Substitutions in a minibinder against cyclic pyranopterin monophosphate synthase

The target was cyclic pyranopterin monophosphate synthase.

Target sequence: MNDLTHIDSGGTARMVDVGGKAETHRVAIARGTIRMRGQTLDAIRSGNAPKGDVLGPARIAGIMAAKKTGDLIPLCHPLALDAVNVDFAFVADGIECTATASLTGRTGVEMEALTAVSVALLTIYDMAKALDKGMVIEAIRLVEKRGGKSGTWKAAE

Starting binder: DLVSIIAKIIKSSDELNKLYEQIGEESKGLFDVVEQKNDKGEKEVVLTSEDPKLSIKQITLFDRVYLVLKDNPSLDVILEFDKDKNLQIIVKKI

Predicted structure:
């Protein structure tokens, strides 16, 4: 138990030193799902939604939103992100979105990853709503973070 | 040079060739291409949309060009927006 993340040994286990936070490479991964009827999912998968491709615009919107998180979330500072990726997977009754945000700096990027997923899924809803107003966005959550005081954190299954 | 590499990657992509054909006239003049140097002095190529208001077909093409370039292991590729909200694909050699 000589991990720098141990925080309960009185004043001696704190990650906080006299110099404050160091710049580190920080990564956050968030995920969420939009559930829909099978007919709607088939249309999106085949590229036959009424407005055409759904996932390209949704990816771009998610990347945009990550970069604008400081404008959207009142207590988040604007950040210069190194990278933002937004990826989709088809699952049994919907589409799963995974967003990864990273920077080198003193602040984590959890909100940027979460906002990317949120806006990507909202964009899927907006573009496919003529087919399925009953789509449900669910389970937007942080999945993993790396860097910072505690090192790597992963959500339970 | 980097512009020539990018052009060859795009022209050799069966997926992009099909998409350009499907989109037709809306694909013309989508990108303004600029060579520049970043803050570290590294050469980069910026593919910028000529209009901040893109049709869904134009956004799809922009996204697919981004993905094809990003899949190349010799390139570092990111999406950005300029001050006027134009989409940008920024490419540099690793």
């Amino acid at each position: 138990m000589n991990d720098l993340t141990h925080i309960d040994s009185g004043g001696t286990a704190r990650m906080v030193d006299v110099g404050g936070k160091a710049e580190t490479h920080r990564v956050a991964i968030a995920r969420g799902t939009i559930r829909m009827r099978g007919q709607t999912l088939d249309a999106i998968r085949s590229g036959n939604a009424p407005k055409g491709d759904v996932l390209g615009p949704a990816r771009i919107a998610g990347i945009m939103a990550a970069k604008k998180t400081g404008d959207l979330i009142p207590l988040c500072h604007p950040l210069a992100l190194d990278a933002v990726n937004v990826d989709f997977a088809f699952v049994a009754d919907g589409i799963e979105c995974t967003a990864t945000a990273s920077l080198t700096g003193r602040t984590g990027v959890e909100m940027e990853a979460l906002t990317a997923v949120s806006v990507a899924l909202l964009t899927i809803y907006d573009m496919a709503k003529a087919l399925d107003k009953g789509m449900v966005i669910e389970a937007i959550r942080l999945v993993e973070k790396r860097g910072g005081k505690s090192g790597t954190w992963k959500a339970a299954e | 040079d980097l512009v020539s590499i990018i052009a060859k990657i795009i022209k050799s992509s069966d997926e992009l060739n099909k998409l350009y054909e499907q989109i037709g006239e809306e694909s013309k003049g989508l990108f303004d291409v600029v060579e520049q140097k970043n803050d570290k002095g590294e050469k980069e190529v910026v593919l910028t949309s000529e209009d901040p208001k893109l049709s869904i077909k134009q956004i799809t093409l922009f996204d697919r060009v981004y993905l094809v370039l990003k899949d190349n292991p010799s390139l570092d590729v990111i999406l950005e927006f300029d001050k006027d909200k134009n989409l940008q694909i920024i490419v540099k050699k690793i």

Every structure and outcome here came from computational prediction, not from an assay.

Given Ile78Arg in strand 3, the binder was predicted to bind about as well as before. Both side chains only grazed target Asp82, and although the pose shifted, the arginine formed no salt bridge. The starting design remained the incumbent, the best so far.

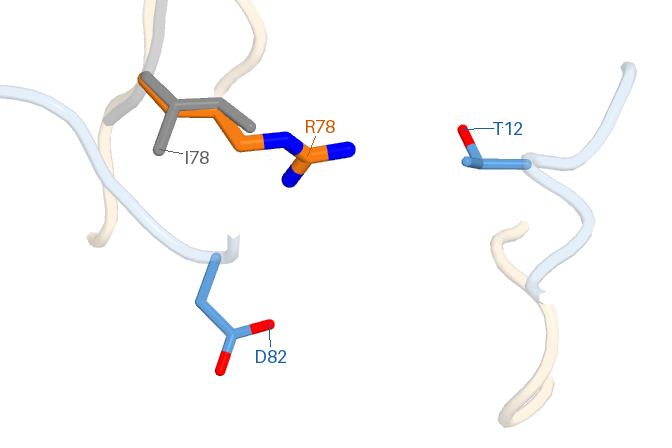
Ile78Arg near target Thr12 and Asp82, with the old binder laid onto the new pose, the old side chain gray, the new one orange and target residues blue. In every panel, a dashed line is a polar contact in that particular model; a bond that most other predictions lack is treated as absent in the text.

The binder was next altered by Leu67Asp in helix 3, and its predicted grip loosened. Leucine had rested against target Arg59. Aspartate might have paired with that arginine, but no reliable pose emerged, suggesting that a nonpolar side chain suited this spot better.

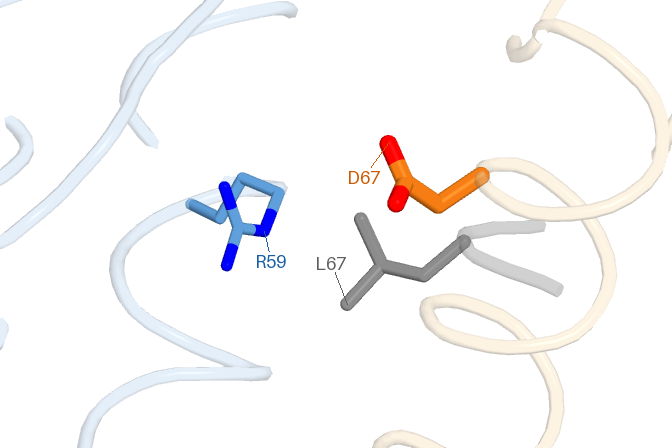
Leu67Asp beside target Arg59.

In the Thr60Ser/Phe81Val candidate, modelled binding was far stronger than in the incumbent. Serine in helix 3 kept threonine's hydrogen bond to target Asp53. In strand 3, phenylalanine had packed against target Met64, whereas valine met both Ile63 and Met64. Binder Tyr66 and Leu79 settled against target Arg59 as Leu67 lost its packing there, and binder Lys70 traded a hydrogen bond to target Asn85 for a salt bridge to Asp87. Smaller side chains may have allowed a closer fit, though neither substitution was tested alone. Both were carried forward.

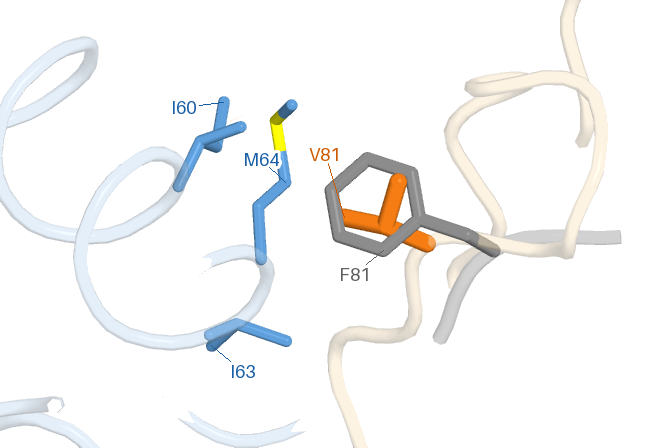
Phe81Val with target Ile60, Ile63 and Met64, the old binder laid onto the new pose.

The Asp63Asn candidate was predicted to lose affinity. This helix 3 residue stayed against target Gly56, but its salt bridge to target Arg59 became a hydrogen bond. The charge pair was apparently worth more than relief from the nearby negative charge of target Asp53, and aspartate stayed.

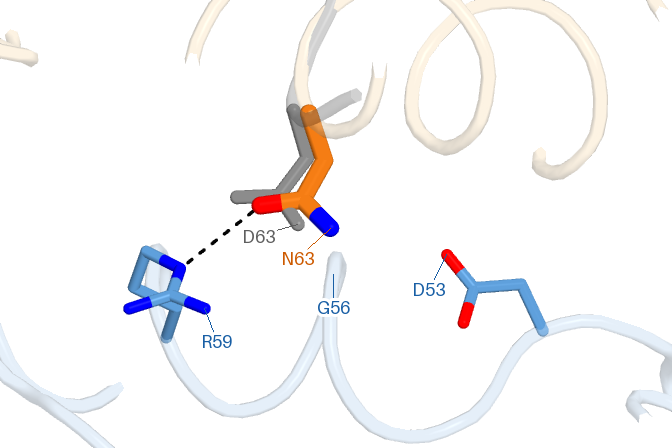
Asp63Asn among target Asp53, Gly56 and Arg59.

The Ile59His/Leu87Val change badly hurt predicted binding. Binder Ile59 in helix 3 had covered target Pro57, and Leu87 in strand 4 had touched target Ile60. A polar ring and a shorter side chain could each have spoiled nonpolar packing, but the candidate had no dependable pose to inspect.

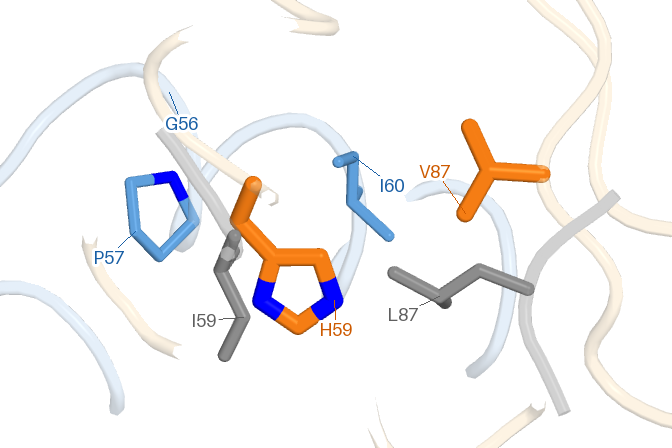
Ile59His/Leu87Val with target Gly56, Pro57 and Ile60.

Given Val45Ile in strand 2, the binder was expected to bind much as the incumbent did. Neither residue made steady contact with the target. A backbone hydrogen bond appeared between binder Val81 and target Lys67 without evident benefit, and the incumbent stood.

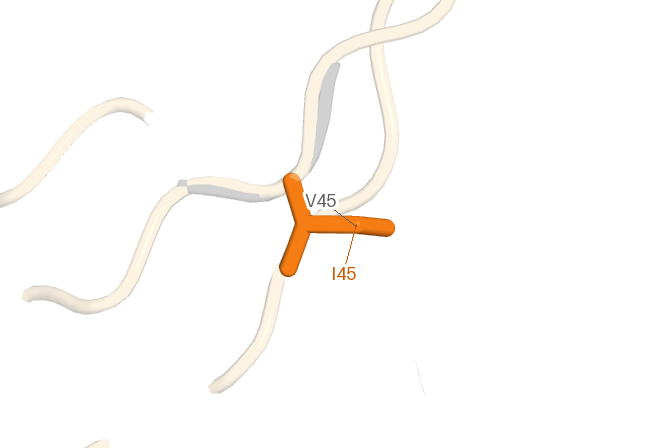
Val45Ile, with no target residue close enough to draw.

With Leu79Lys/Glu80Trp in strand 3, the computed grip loosened greatly, and the binder could not be placed with confidence. Leu79 had lain against target Arg59 and Ile63, while Glu80 had formed a salt bridge with target Lys67. Putting a positive charge near an arginine and removing that bridge were both plausible costs.

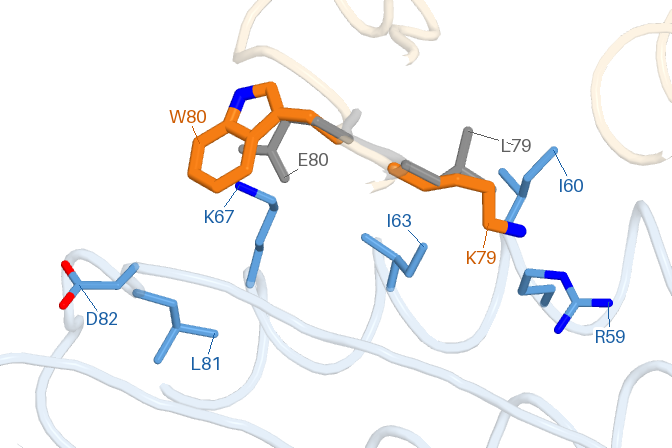
Leu79Lys/Glu80Trp laid onto the earlier pose, with target Arg59, Ile63 and Lys67.

In the Tyr66Arg/Lys70Arg candidate, predicted binding was weaker than in the incumbent. Both helix 3 arginines formed salt bridges with target Asp87, as Lys70 had. Arg66 also kept tyrosine's contact with target Arg59, now bringing like charges together, and binder Leu79 lost its packing there. Repulsion may have outweighed the added bridge, although the substitutions were not separated.

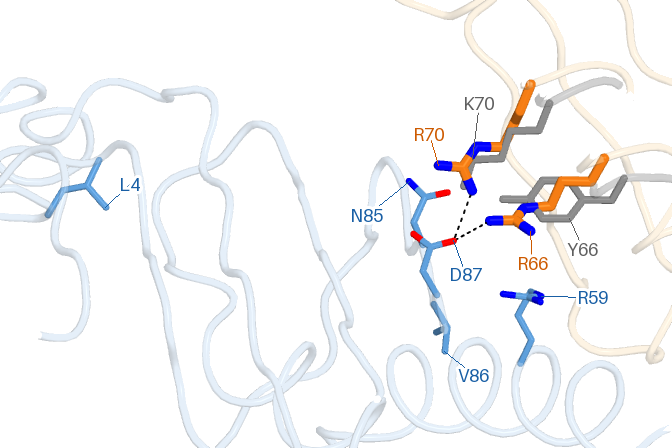
Tyr66Arg/Lys70Arg near target Arg59, Asn85 and Asp87.

The Lys40Trp/Leu67Asp candidate was predicted to lose much of its affinity and gave no trustworthy pose. Lys40, in a binder loop, had made no lasting target contact, and Leu67 by now only brushed target Arg59. These contacts explained little, but the earlier loss with Leu67Asp alone made it the likelier cause.

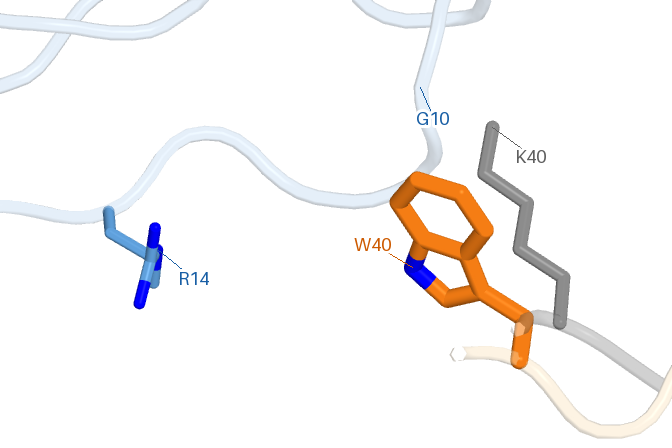
Lys40Trp near target Gly10 and Arg14.

The Ile59Thr/Glu80Leu change severely hurt modelled binding and left the pose uncertain. Threonine offered less nonpolar surface than isoleucine to target Pro57, and leucine could not replace glutamate's salt bridge to target Lys67. Either loss might have mattered.

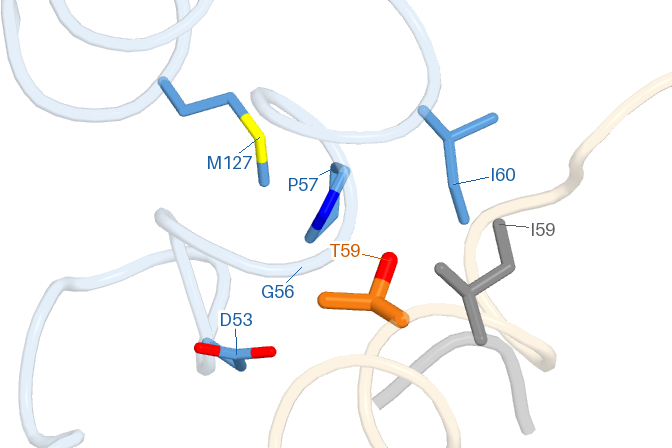
Ile59Thr laid onto the earlier pose, with target Gly56, Pro57 and Ile60.

Given Asp63Ile/Tyr66Lys, the binder was predicted to bind far worse, with no settled pose. Both original residues had engaged target Arg59, aspartate by charge and tyrosine by packing. Removing the acid while adding a base probably made this face of helix 3 unwelcoming to that arginine.

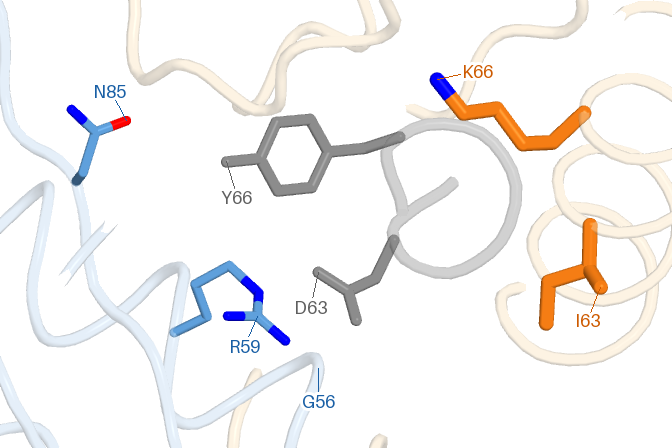
Asp63Ile/Tyr66Lys laid onto the earlier pose, with target Gly56, Arg59 and Asn85.

The binder was then altered by Glu80Asp, and its predicted grip tightened. The shorter acid kept the salt bridge to target Lys67, while binder Val81 gained a backbone hydrogen bond to that lysine and lost its packing against target Ile63. Aspartate may have seated strand 3 better, but the same hydrogen bond had brought no gain with Val45Ile, so it was at most a partial explanation. This candidate became the incumbent.

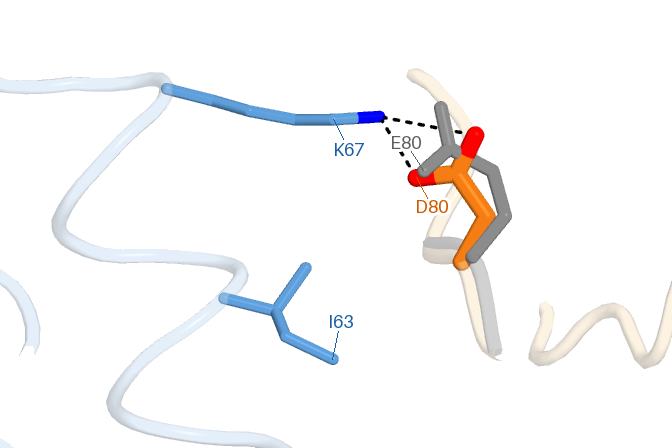
Glu80Asp with target Ile63 and Lys67.

In the Leu67Asp/Leu79Trp candidate, computed binding was far weaker, and no clear pose emerged. Leu67 had skimmed target Arg59, while Leu79 had fitted against target Arg59 and Ile63. Tryptophan may have been too bulky there, but Leu67Asp had already done harm alone, so the blame could not be apportioned.

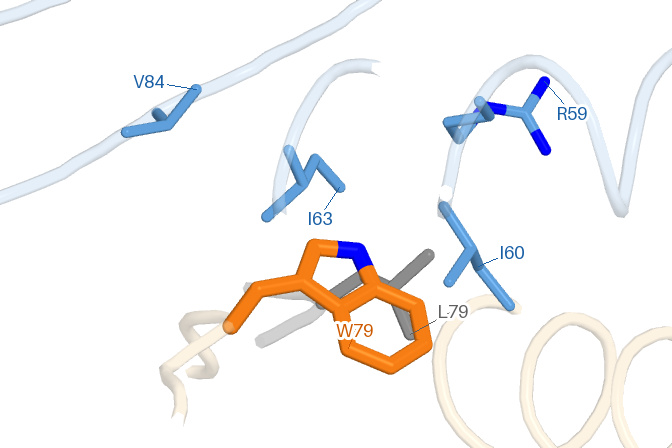
Leu79Trp among target Arg59, Ile60, Ile63 and Val84.

The Asp63Thr/Lys70Asn candidate was expected to lose affinity sharply, and its placement was unreliable. Neutral side chains could not preserve the salt bridges from binder Asp63 to target Arg59 and from binder Lys70 to target Asp87, which probably loosened helix 3 from the target.

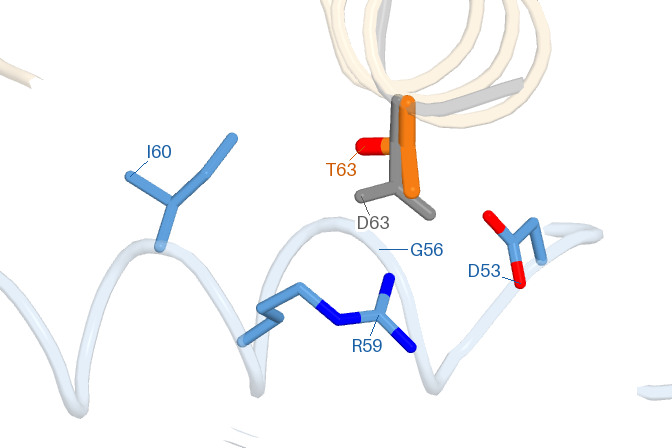
Asp63Thr laid onto the earlier pose, with target Asp53, Gly56, Arg59 and Ile60.

The Asp63Tyr/Arg64His change in helix 3 greatly hurt predicted binding, leaving no credible pose. Tyrosine removed the charge that had paired with target Arg59 and put a large ring where aspartate had met target Gly56. Binder Arg64 had only grazed target Asp53, so its replacement seemed less likely to be responsible.

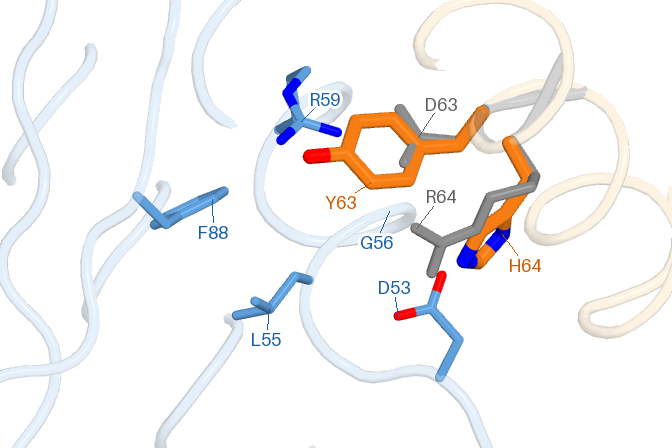
Asp63Tyr/Arg64His laid onto the earlier pose, with target Asp53, Gly56 and Arg59.

Given Asp51Leu/Arg64His, the binder was predicted to bind better. Asp51, in a binder loop, had made no steady target contact, whereas leucine lightly touched target Ile60 and Met64. Binder His64, like the arginine, scarcely reached target Asp53. Leucine may have suited the nonpolar patch, but the contacts were faint and neither substitution was isolated. The result also pointed to Asp63Tyr as the main problem in the preceding candidate. Both Leu51 and His64 were kept.

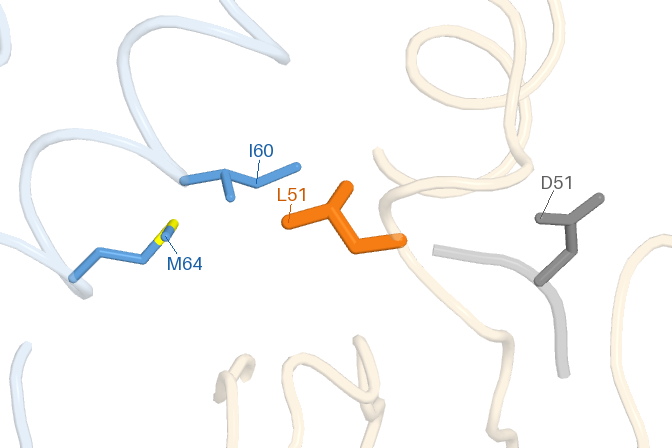
Asp51Leu with target Ile60 and Met64, the old binder laid onto the new pose.

The best design overall carried Asp51Leu/Thr60Ser/Arg64His/Glu80Asp/Phe81Val. It had a confidently modelled interface and was predicted to bind far better than the start.

Final binder: DLVSIIAKIIKSSDELNKLYEQIGEESKGLFDVVEQKNDKGEKEVVLTSELPKLSIKQISLFDHVYLVLKDNPSLDVILDVDKDKNLQIIVKKI

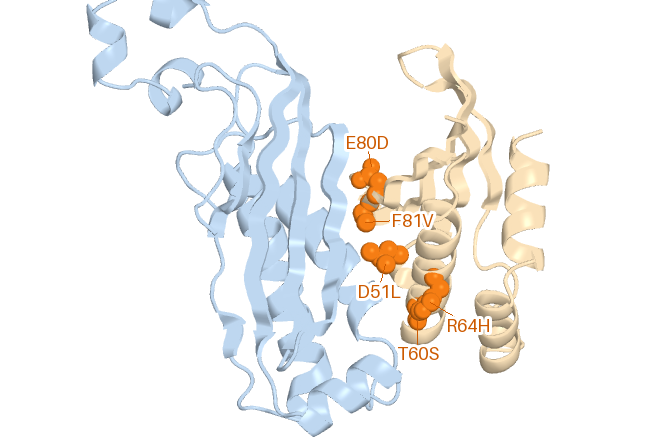
The final complex, with the target pale blue, the binder pale orange and side chains that differ from the start as orange spheres.

The predictions favored a binder that met the target's positive charges with acids: Asp63 for target Arg59, and aspartate rather than glutamate at position 80 for target Lys67. They also favored moderately sized nonpolar side chains, with binder Ile59 on target Pro57, Leu79 on target Arg59 and Ile63, Val81 on target Met64 and Leu87 on target Ile60. Binder Ile56 and Tyr66 added packing against target Lys51 and Arg59 respectively, and the small Ser60 hydrogen-bonded to target Asp53. The predictions argued against removing the charge at binder position 63 or placing aspartate at 67. Less certainly, since these substitutions came in pairs, they disfavored positive charge at binder positions 66 and 79, a large ring at 79, polar residues at 59 and loss of the acid at 80.